# A minibinder against Marispirochaeta glutamyl-tRNA amidotransferase

Target sequence, possibly a single domain: MPTVQEYQKQRMLIRKSDPRRADVLGLILDTAKKAAKEENRETTEADFIAAVKKQIKAMEKTVELVQANNGDTSSQVAEIAIMREYLPPMMSEKELNAAIDRILAEFPEEERIKKNQGKFMGRLKVLGDSVDMGMAARILSGKLG

Starting binder, 93 residues: MSSSILDYIERSLSRILSLLEAGDVEGALREYRILRDRLMREYGGKLPPENEERFLRTIKVVERVIKASGEIDMRHIRRLKKMIYEAFRKALS

Structure prediction before any mutation:
């Protein structure tokens, strides 16, 4: 995954050739830097990913407001698509199944029960933003009976 | 419809935007209520049905933008302000 500095360089390099992407990237970087500055530390890649997610949520709210005014949402939808490109790739269903199996294998078979599903979901959350938690819950539920 | 009401709307929306930039959501809501009350008094129930629908919808959207302002970047709020002004212009033309 590129560093925050590499994203900043990308933004500067594409400013004229792809101004929409440059604007989106600038918004993400500004958001990430503000979050880190509030804690008196350098901006991390985790701050960048959190900023991407925050900006997608904000843009989805903007889509709702544009729709409420019967406006054209195509610009906002395009910006959301660009933002999603900066998220880590999601695990495939096959990869997620394998990850769940590896986590379950760390526990005695008698602990692999639905009562413990929250514990296993917590372990999956540690793997980070590449995990679709809804898909994980469905797969895990099926494995635990 | 007089261009003076559109000038009033633009100035009112600009004041609201400035208040949001300053973080004064309550001030922005007060300005919204003044704007809404004047527009409803002068035009409420007096427009053709299609225009009335757009007019009422646009008034509601102003409040929603103000209340959502903490969740949306100011550059997007500025773009929403332009959309709102054009919607008023169309509704009152």
């Amino acid at each position: 995954m590129p560093t925050v500095q590499e994203y900043q360089k990308q933004r500067m390099l594409i400013r004229k050739s792809d101004p929409r992407r440059a604007d989106v990237l600038g918004l993400i970087l500004d958001t990430a830097k503000k979050a880190a500055k509030e804690e008196n530390r350098e901006t991390t890649e985790a701050d960048f990913i959190a900023a991407v997610k925050k900006q997608i949520k904000a843009m989805e709210k903007t889509v709702e407001l544009v729709q409420a005014n019967n406006g054209d949402t195509s610009s906002q939808v395009a910006e959301i698509a660009i933002m999603r490109e900066y998220l880590p790739p999601m695990m495939s269903e096959k990869e997620l199944n394998a990850a769940i199996d590896r986590i379950l294998a760390e526990f005695p078979e008698e602990e692999r029960i639905k009562k413990n599903q929250g514990k296993f979901m917590g372990r999956l959350k540690v793997l980070g933003d590449s995990v679709d938690m809804g898909m994980a819950a469905r797969i895990l539920s099926g494995k635990l009976g | 419809m007089s261009s003076s009401i559109l000038d009033y709307i633009e100035r009112s929306l600009s004041r609201i935007l400035s208040l949001l930039e300053a973080g004064d959501v309550e001030g922005a809501l007060r300005e919204y209520r003044i704007l809404r009350d004047r527009l409803m008094r002068e035009y409420g129930g007096k427009l053709p049905p299609e225009n009335e629908e757009r007019f009422l919808r646009t008034i509601k959207v102003v409040e929603r933008v103000i209340k959502a302002s903490g969740e949306i970047d100011m550059r997007h709020i500025r773009r929403l302000k332009k959309m709102i002004y054009e919607a008023f212009r169309k509704a009152l033309s």

The site was a mostly helical surface of the amidotransferase. Binder helix 3 lay along target Lys61, Leu65 and Ala68 to Asn70. The following loop and helix 4 reached target residues including Leu27, Asp30, Met59, Thr62, Val66 and Glu79. All structures and binding outcomes here were computed, not measured.

Each variant was made from the parent, the best design at that point. Substitutions always refer to the binder.

## Helices 3 and 4 and their connecting loop

If tested, Ala68Gly with Arg75Glu and Arg79Lys would be expected to come out far behind the parent. Binder Ala68 had touched target Lys61, and the arginines had formed salt bridges with target Asp30 and Glu79. No reliable pose emerged. Placing glutamate near an aspartate may have caused repulsion, though that change was not isolated.

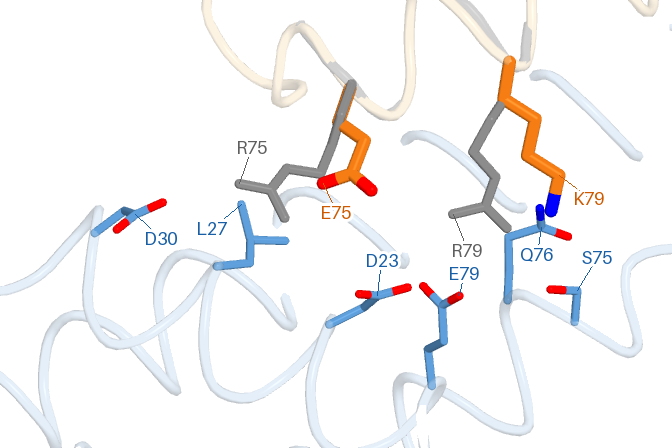
Arg75Glu and Arg79Lys overlaid on the parent's pose, with old side chains gray, new ones orange and target residues, including Asp30 and Glu79, blue. Here and below, any dashes link polar atoms that lie close in one sampled model; some don't hold up in repeat predictions, and the text doesn't count them.

The predicted affinity of the His76Ile, Arg79Lys and Leu80Tyr variant was far lower than the parent's. Binder His76 had rested on target Met59, and binder Leu80 on target Thr62 and Leu65. Tyrosine may have been too bulky there, but the complex was too uncertain to show a cause.

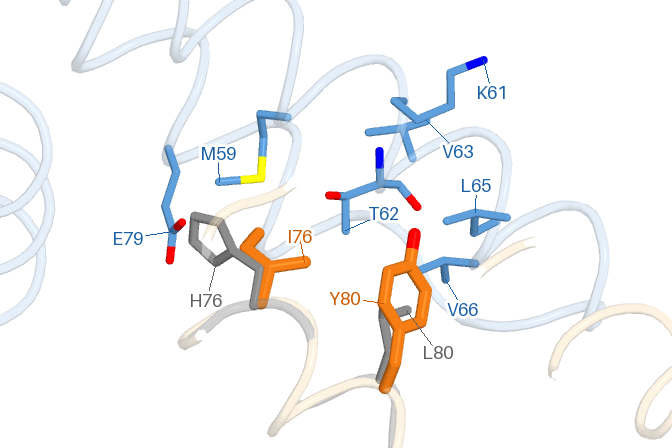
Leu80Tyr and His76Ile overlaid on the parent's pose, near target Met59, Thr62 and Leu65.

Arg57Lys, Glu71Ala and Asp73Ala were together flagged for a large drop in predicted affinity. Binder Arg57 had lain against target Ala68, Asn69 and Asn70, while binder Glu71 had grazed target Ala58 and Lys61, and binder Asp73 had met target Leu27. The variant could not be placed reliably, and the three effects could not be separated.

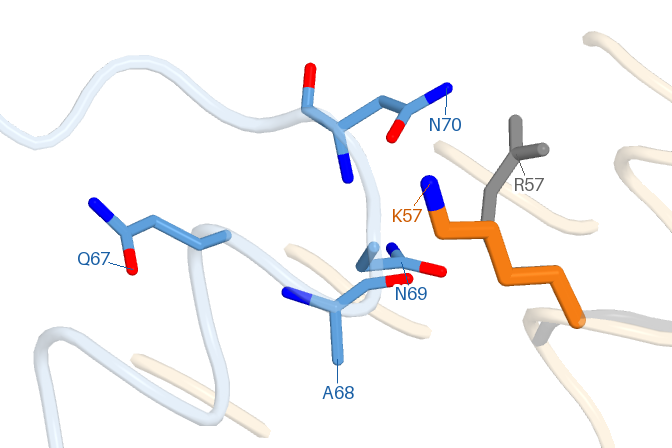
Arg57Lys overlaid on the parent's pose, beside target Ala68, Asn69 and Asn70.

Asp7Ser with Ile72Leu and Arg79Gln was predicted to come out ahead of the parent. Binder Leu72 kept the contact with target Lys61 and added Leu65, whereas binder Gln79 gave up the salt bridge and only brushed target Gln76. Position 7 made no lasting contact. Elsewhere, binder Asp73 traded target Leu27 for a hydrogen bond to Gln55, and binder His76 reached target Thr62. The new contacts may have outweighed the losses, and all three substitutions were carried forward.

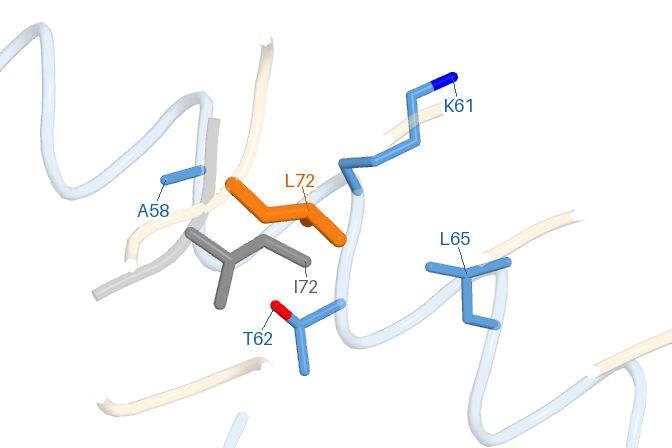
Ile72Leu beside target Lys61 and Leu65.

The modelled affinity of Met1Ser seemed about the same as that of the new parent. Neither residue engaged the target steadily, and the substitution was not kept.

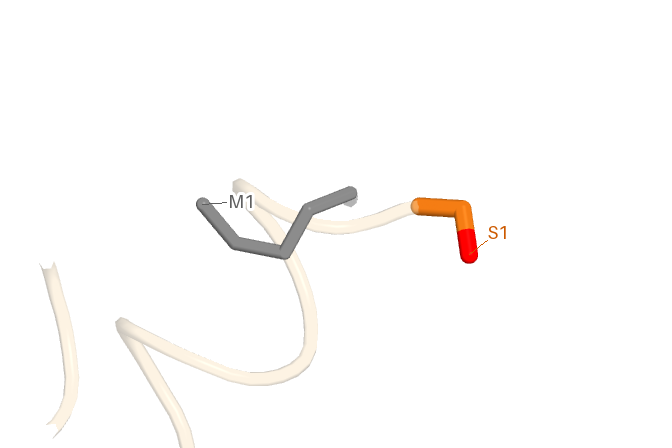
Met1Ser, with the parent overlaid on the variant's pose and no target residue close enough to draw.

## Helix 4 against target Thr62

For His76Asp, predicted affinity was essentially flat. Aspartate retained the packing against target Met59 and Thr62 and hydrogen-bonded to the latter, while binder Arg75 switched from target Asp30 to Glu79. The cost of partly burying a charge may have offset the new bond. The parent stayed.

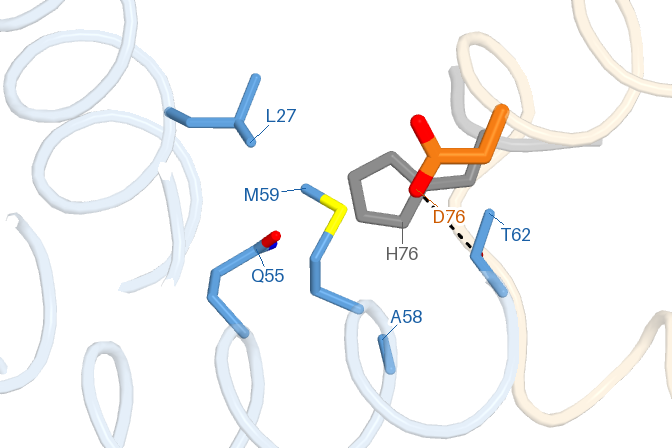
His76Asp beside target Met59 and Thr62.

In a test, Leu80Phe would be expected to fall far behind the parent. Leucine had fitted against target Thr62 and Leu65, and phenylalanine gave no dependable pose. This suggested that the spot suited a branched aliphatic side chain better than a rigid ring.

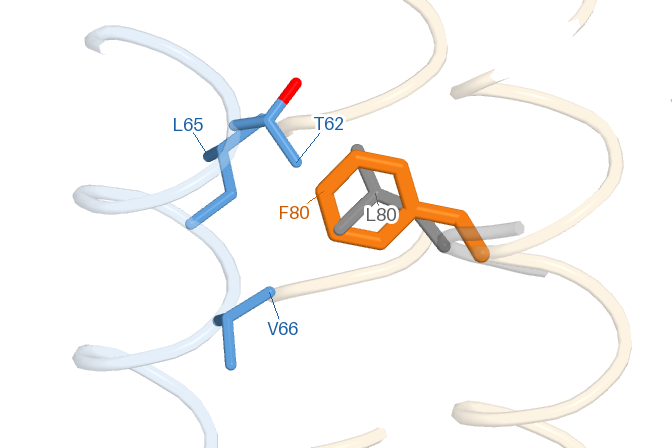
Leu80Phe beside target Thr62, Leu65 and Val66.

## Helix 3 and its neighbours along target Lys61 to Asn70

The Thr58Ser, Ala68Asp and Glu71Trp variant had a much lower computed affinity than the parent. Binder Ser58 preserved the hydrogen bond to target Asn69. The salt bridge to target Lys61 passed from binder Glu71 to Asp68, and the tryptophan only skimmed target Ala58. Binder Arg75 again moved from target Asp30 to Glu79. These exchanges did not readily explain so large a loss.

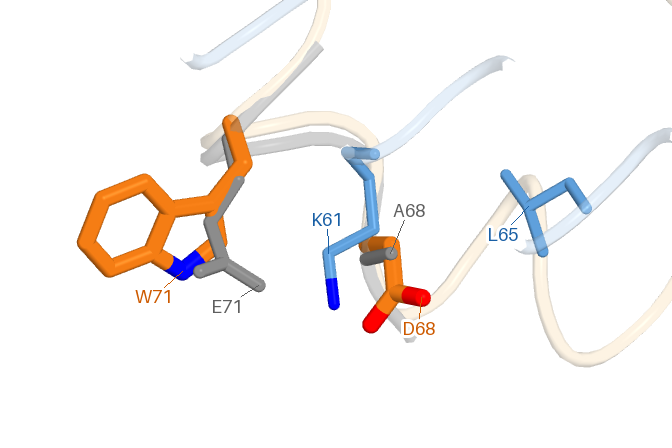
Ala68Asp and Glu71Trp near target Lys61 and Leu65.

Ala68Gly alone registered a drop in predicted affinity. Removing the methyl group ended this residue's contact with target Lys61, and the flexibility of glycine may also have loosened helix 3.

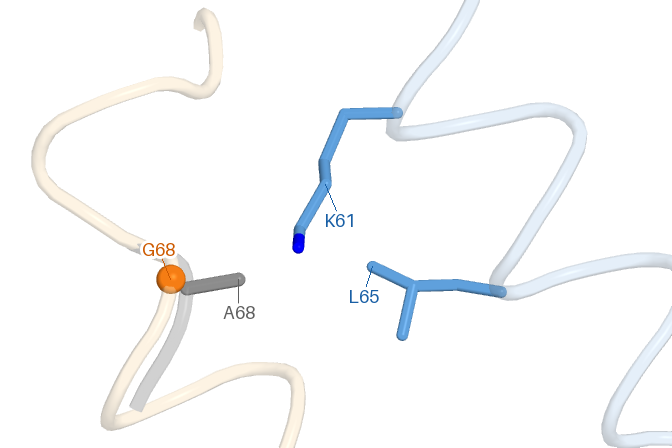
Ala68Gly near target Lys61 and Leu65.

Val61Leu with Leu72Ile and His76Ser was expected to finish roughly level with the parent. Binder Leu61 exchanged target Ala68 for Leu65, binder Ile72 exchanged target Leu65 for Ala58, and binder Ser76 held only target Thr62. Binder Arg57 and Thr58 lost contacts around target Asn69, while binder Asp73 and Arg75 gained target Leu27 and Glu79, respectively. Gains and losses may have cancelled, and nothing was carried forward.

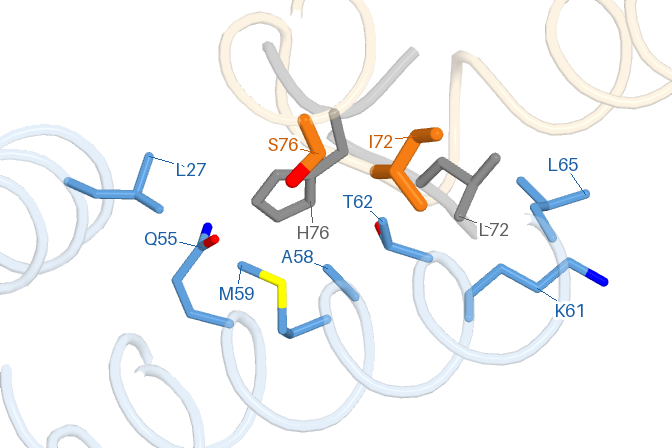
Leu72Ile and His76Ser near target Ala58, Met59, Lys61 and Thr62.

The predicted affinity of Val61Asn appeared far lower than the parent's. Valine had packed against target Ala68 and Asn69, and no convincing complex formed with asparagine. Since leucine had been tolerated in the previous combination, the position probably needed a nonpolar side chain.

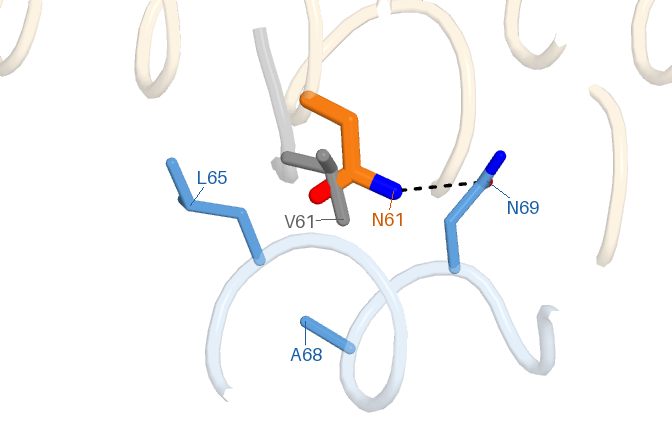
Val61Asn beside target Leu65, Ala68 and Asn69.

Arg64Ser, Arg75Phe and Leu80Phe together sent predicted affinity sharply down. Binder Arg64 had lightly touched target Leu65 and Ala68, and binder Arg75 had engaged target Leu27 and Asp30. The new pose was uncertain. Leu80Phe had been very damaging alone, so this said little about the other two substitutions.

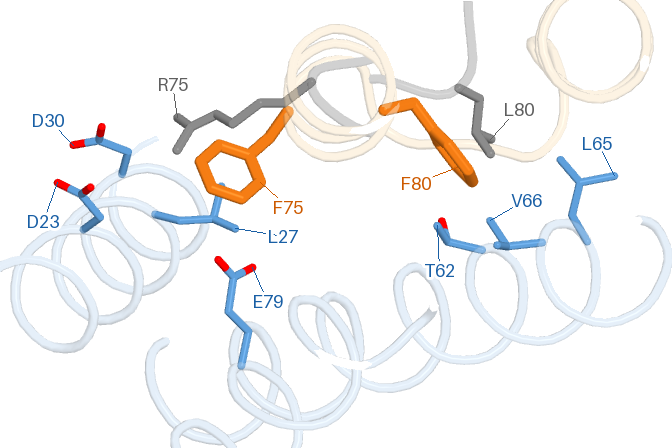
Leu80Phe and Arg75Phe with target Leu27, Asp30, Thr62 and Leu65.

If tested alone, Arg64Thr would be expected to trail the parent badly. No trustworthy pose was found, which arginine's faint contacts with target Leu65 and Ala68 did not explain. Threonine's weaker preference for helices may have contributed.

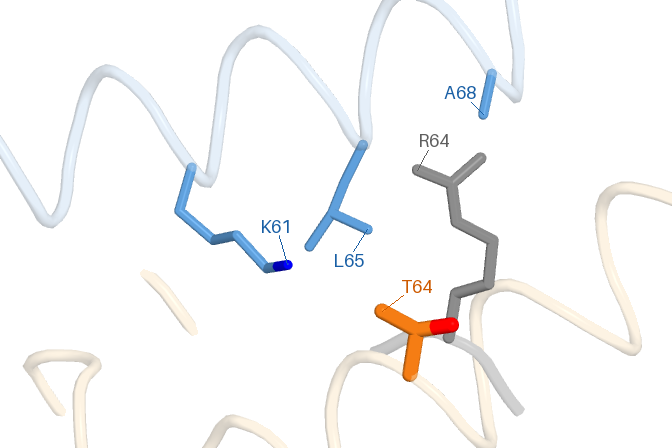
Arg64Thr near target Lys61, Leu65 and Ala68.

Modelled affinity for the Arg57Tyr, Arg75Asn and Gln79Ser variant was also far below the parent's. The substitutions replaced residues that had packed around target Asn69, paired with target Asp30 and brushed target Gln76. With both ends of the interface altered and no reliable pose, no single cause could be assigned.

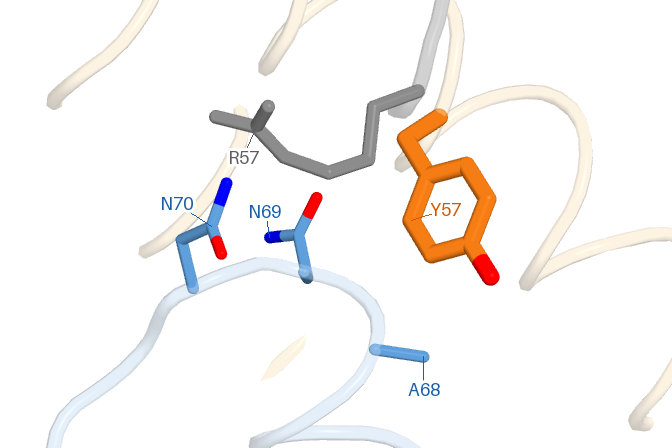
Arg57Tyr beside target Ala68, Asn69 and Asn70.

Arg64Leu with Leu80Tyr and Ala87Tyr was flagged for a steep fall in predicted affinity. Binder Arg64 and Ala87 had made only glancing contacts, the latter with target Asn69, and the variant's placement was unresolved. The result matched those of other rings at position 80, although either accompanying change could have contributed.

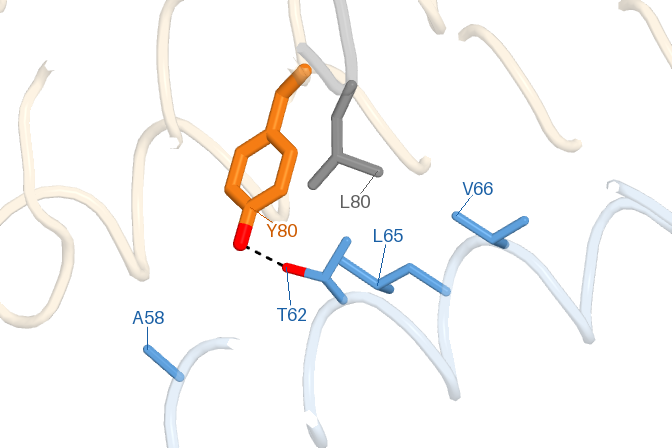
Leu80Tyr beside target Thr62, Leu65 and Val66.

Arg64Tyr was predicted to land far behind the parent. Like threonine, tyrosine left no well-defined complex. Arginine apparently mattered beyond its slight contact with target Leu65 and Ala68, perhaps through its charge or its support of the helix.

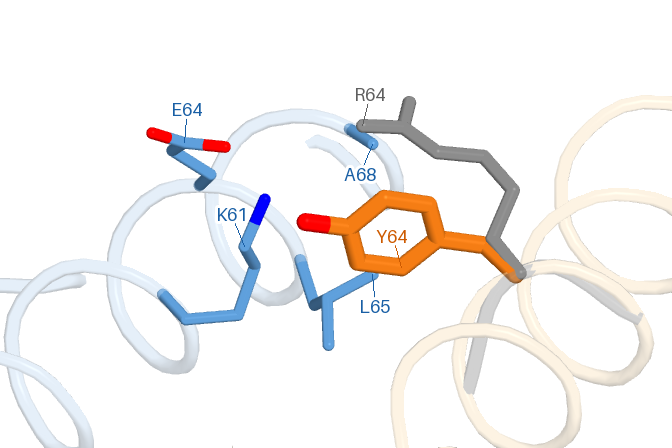
Arg64Tyr overlaid on the parent's pose, near target Glu64, Leu65 and Ala68.

## The start of helix 4 around target Met59

The His76Met variant's predicted affinity was higher than the parent's. Histidine had touched target Met59 and Thr62, whereas methionine lay against Ala58 and Met59. A flexible nonpolar chain plausibly suited that patch better than the polar residues tried there. Binder Arg75 gained a salt bridge to target Glu79 and left Leu27, while binder Leu72 and Asp73 lost target Leu65 and Gln55, respectively. His76Met was carried forward.

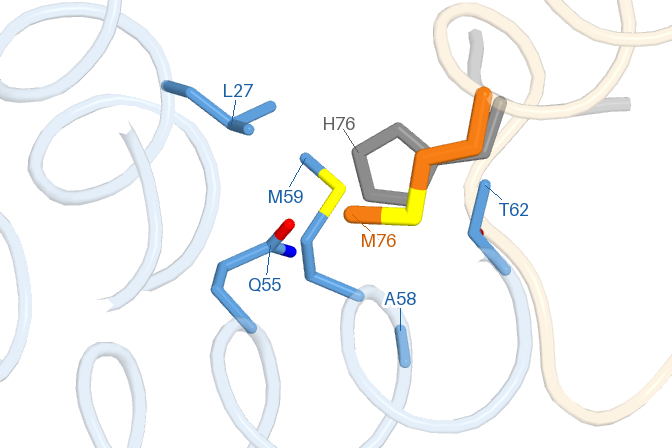
His76Met beside target Ala58, Met59 and Thr62.

Arg75Tyr sent predicted affinity sharply up. In this parent, arginine had offered only the salt bridge to target Glu79. Tyrosine packed against target Asp23, Leu27, Met59 and Glu79 and hydrogen-bonded to that glutamate, so it probably buried more surface while keeping a polar partner. Binder Asp73 and Met76 gained contacts with target Gln55, and binder Thr58 added a backbone hydrogen bond to target Asn69. Binder Val65 and Ala68 lost their contacts. The substitution was kept.

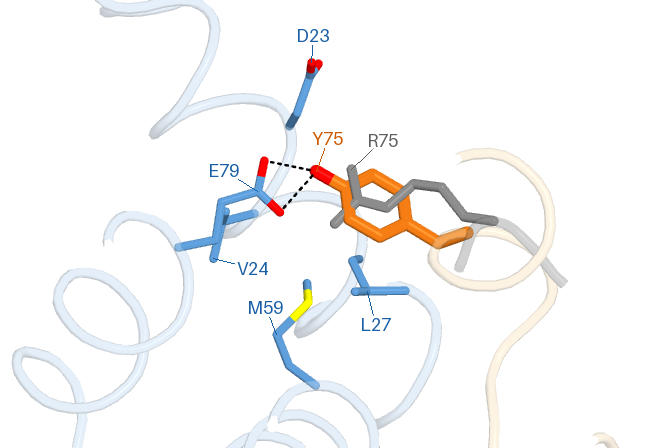
Arg75Tyr among target Asp23, Leu27, Met59 and Glu79.

## The whole interface

The best design carried Asp7Ser, Ile72Leu, Arg75Tyr, His76Met and Arg79Gln, and was predicted to bind far better than the starting binder, with a confidently modelled interface.

Final sequence: MSSSILSYIERSLSRILSLLEAGDVEGALREYRILRDRLMREYGGKLPPENEERFLRTIKVVERVIKASGELDMYMIRQLKKMIYEAFRKALS

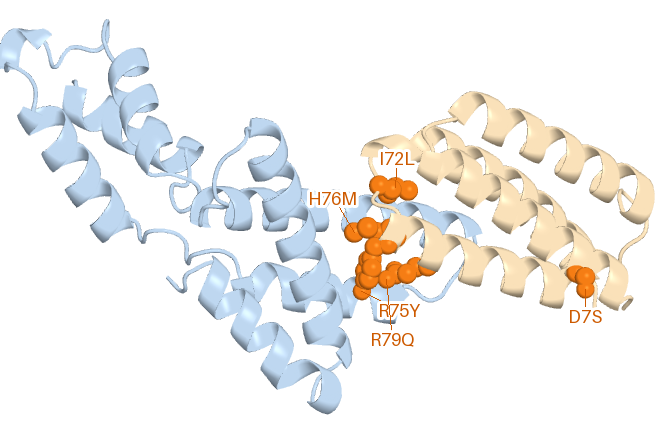
The final complex, with the target pale blue, the binder pale orange and side chains that differ from the start as orange spheres.

On helix 4, the predictions favored tyrosine at binder position 75, covering target Leu27 and Met59 and bonding to Glu79. They also favored methionine at 76, against target Gln55, Ala58, Met59 and Thr62, and leucine at 80, against target Thr62 and Leu65. Binder Leu72 and Gln79 fitted this arrangement, the glutamine finally hydrogen-bonding to target Gln76 and Glu79, but neither was tested alone. Binder Asp73 bonded to target Gln55, and binder Met83 rested on target Val66 and Asn69.

On helix 3, the predictions favored an aliphatic residue at binder position 61 and arginine at 64, with binder Arg57 and Thr58 holding the region around target Asn69. They argued against aromatic rings at 80, asparagine at 61, glycine at 68 and replacement of Arg64. An added hydrogen bond or a relocated salt bridge did not guarantee better predicted binding, and the clearest gains came with nonpolar packing around target Met59.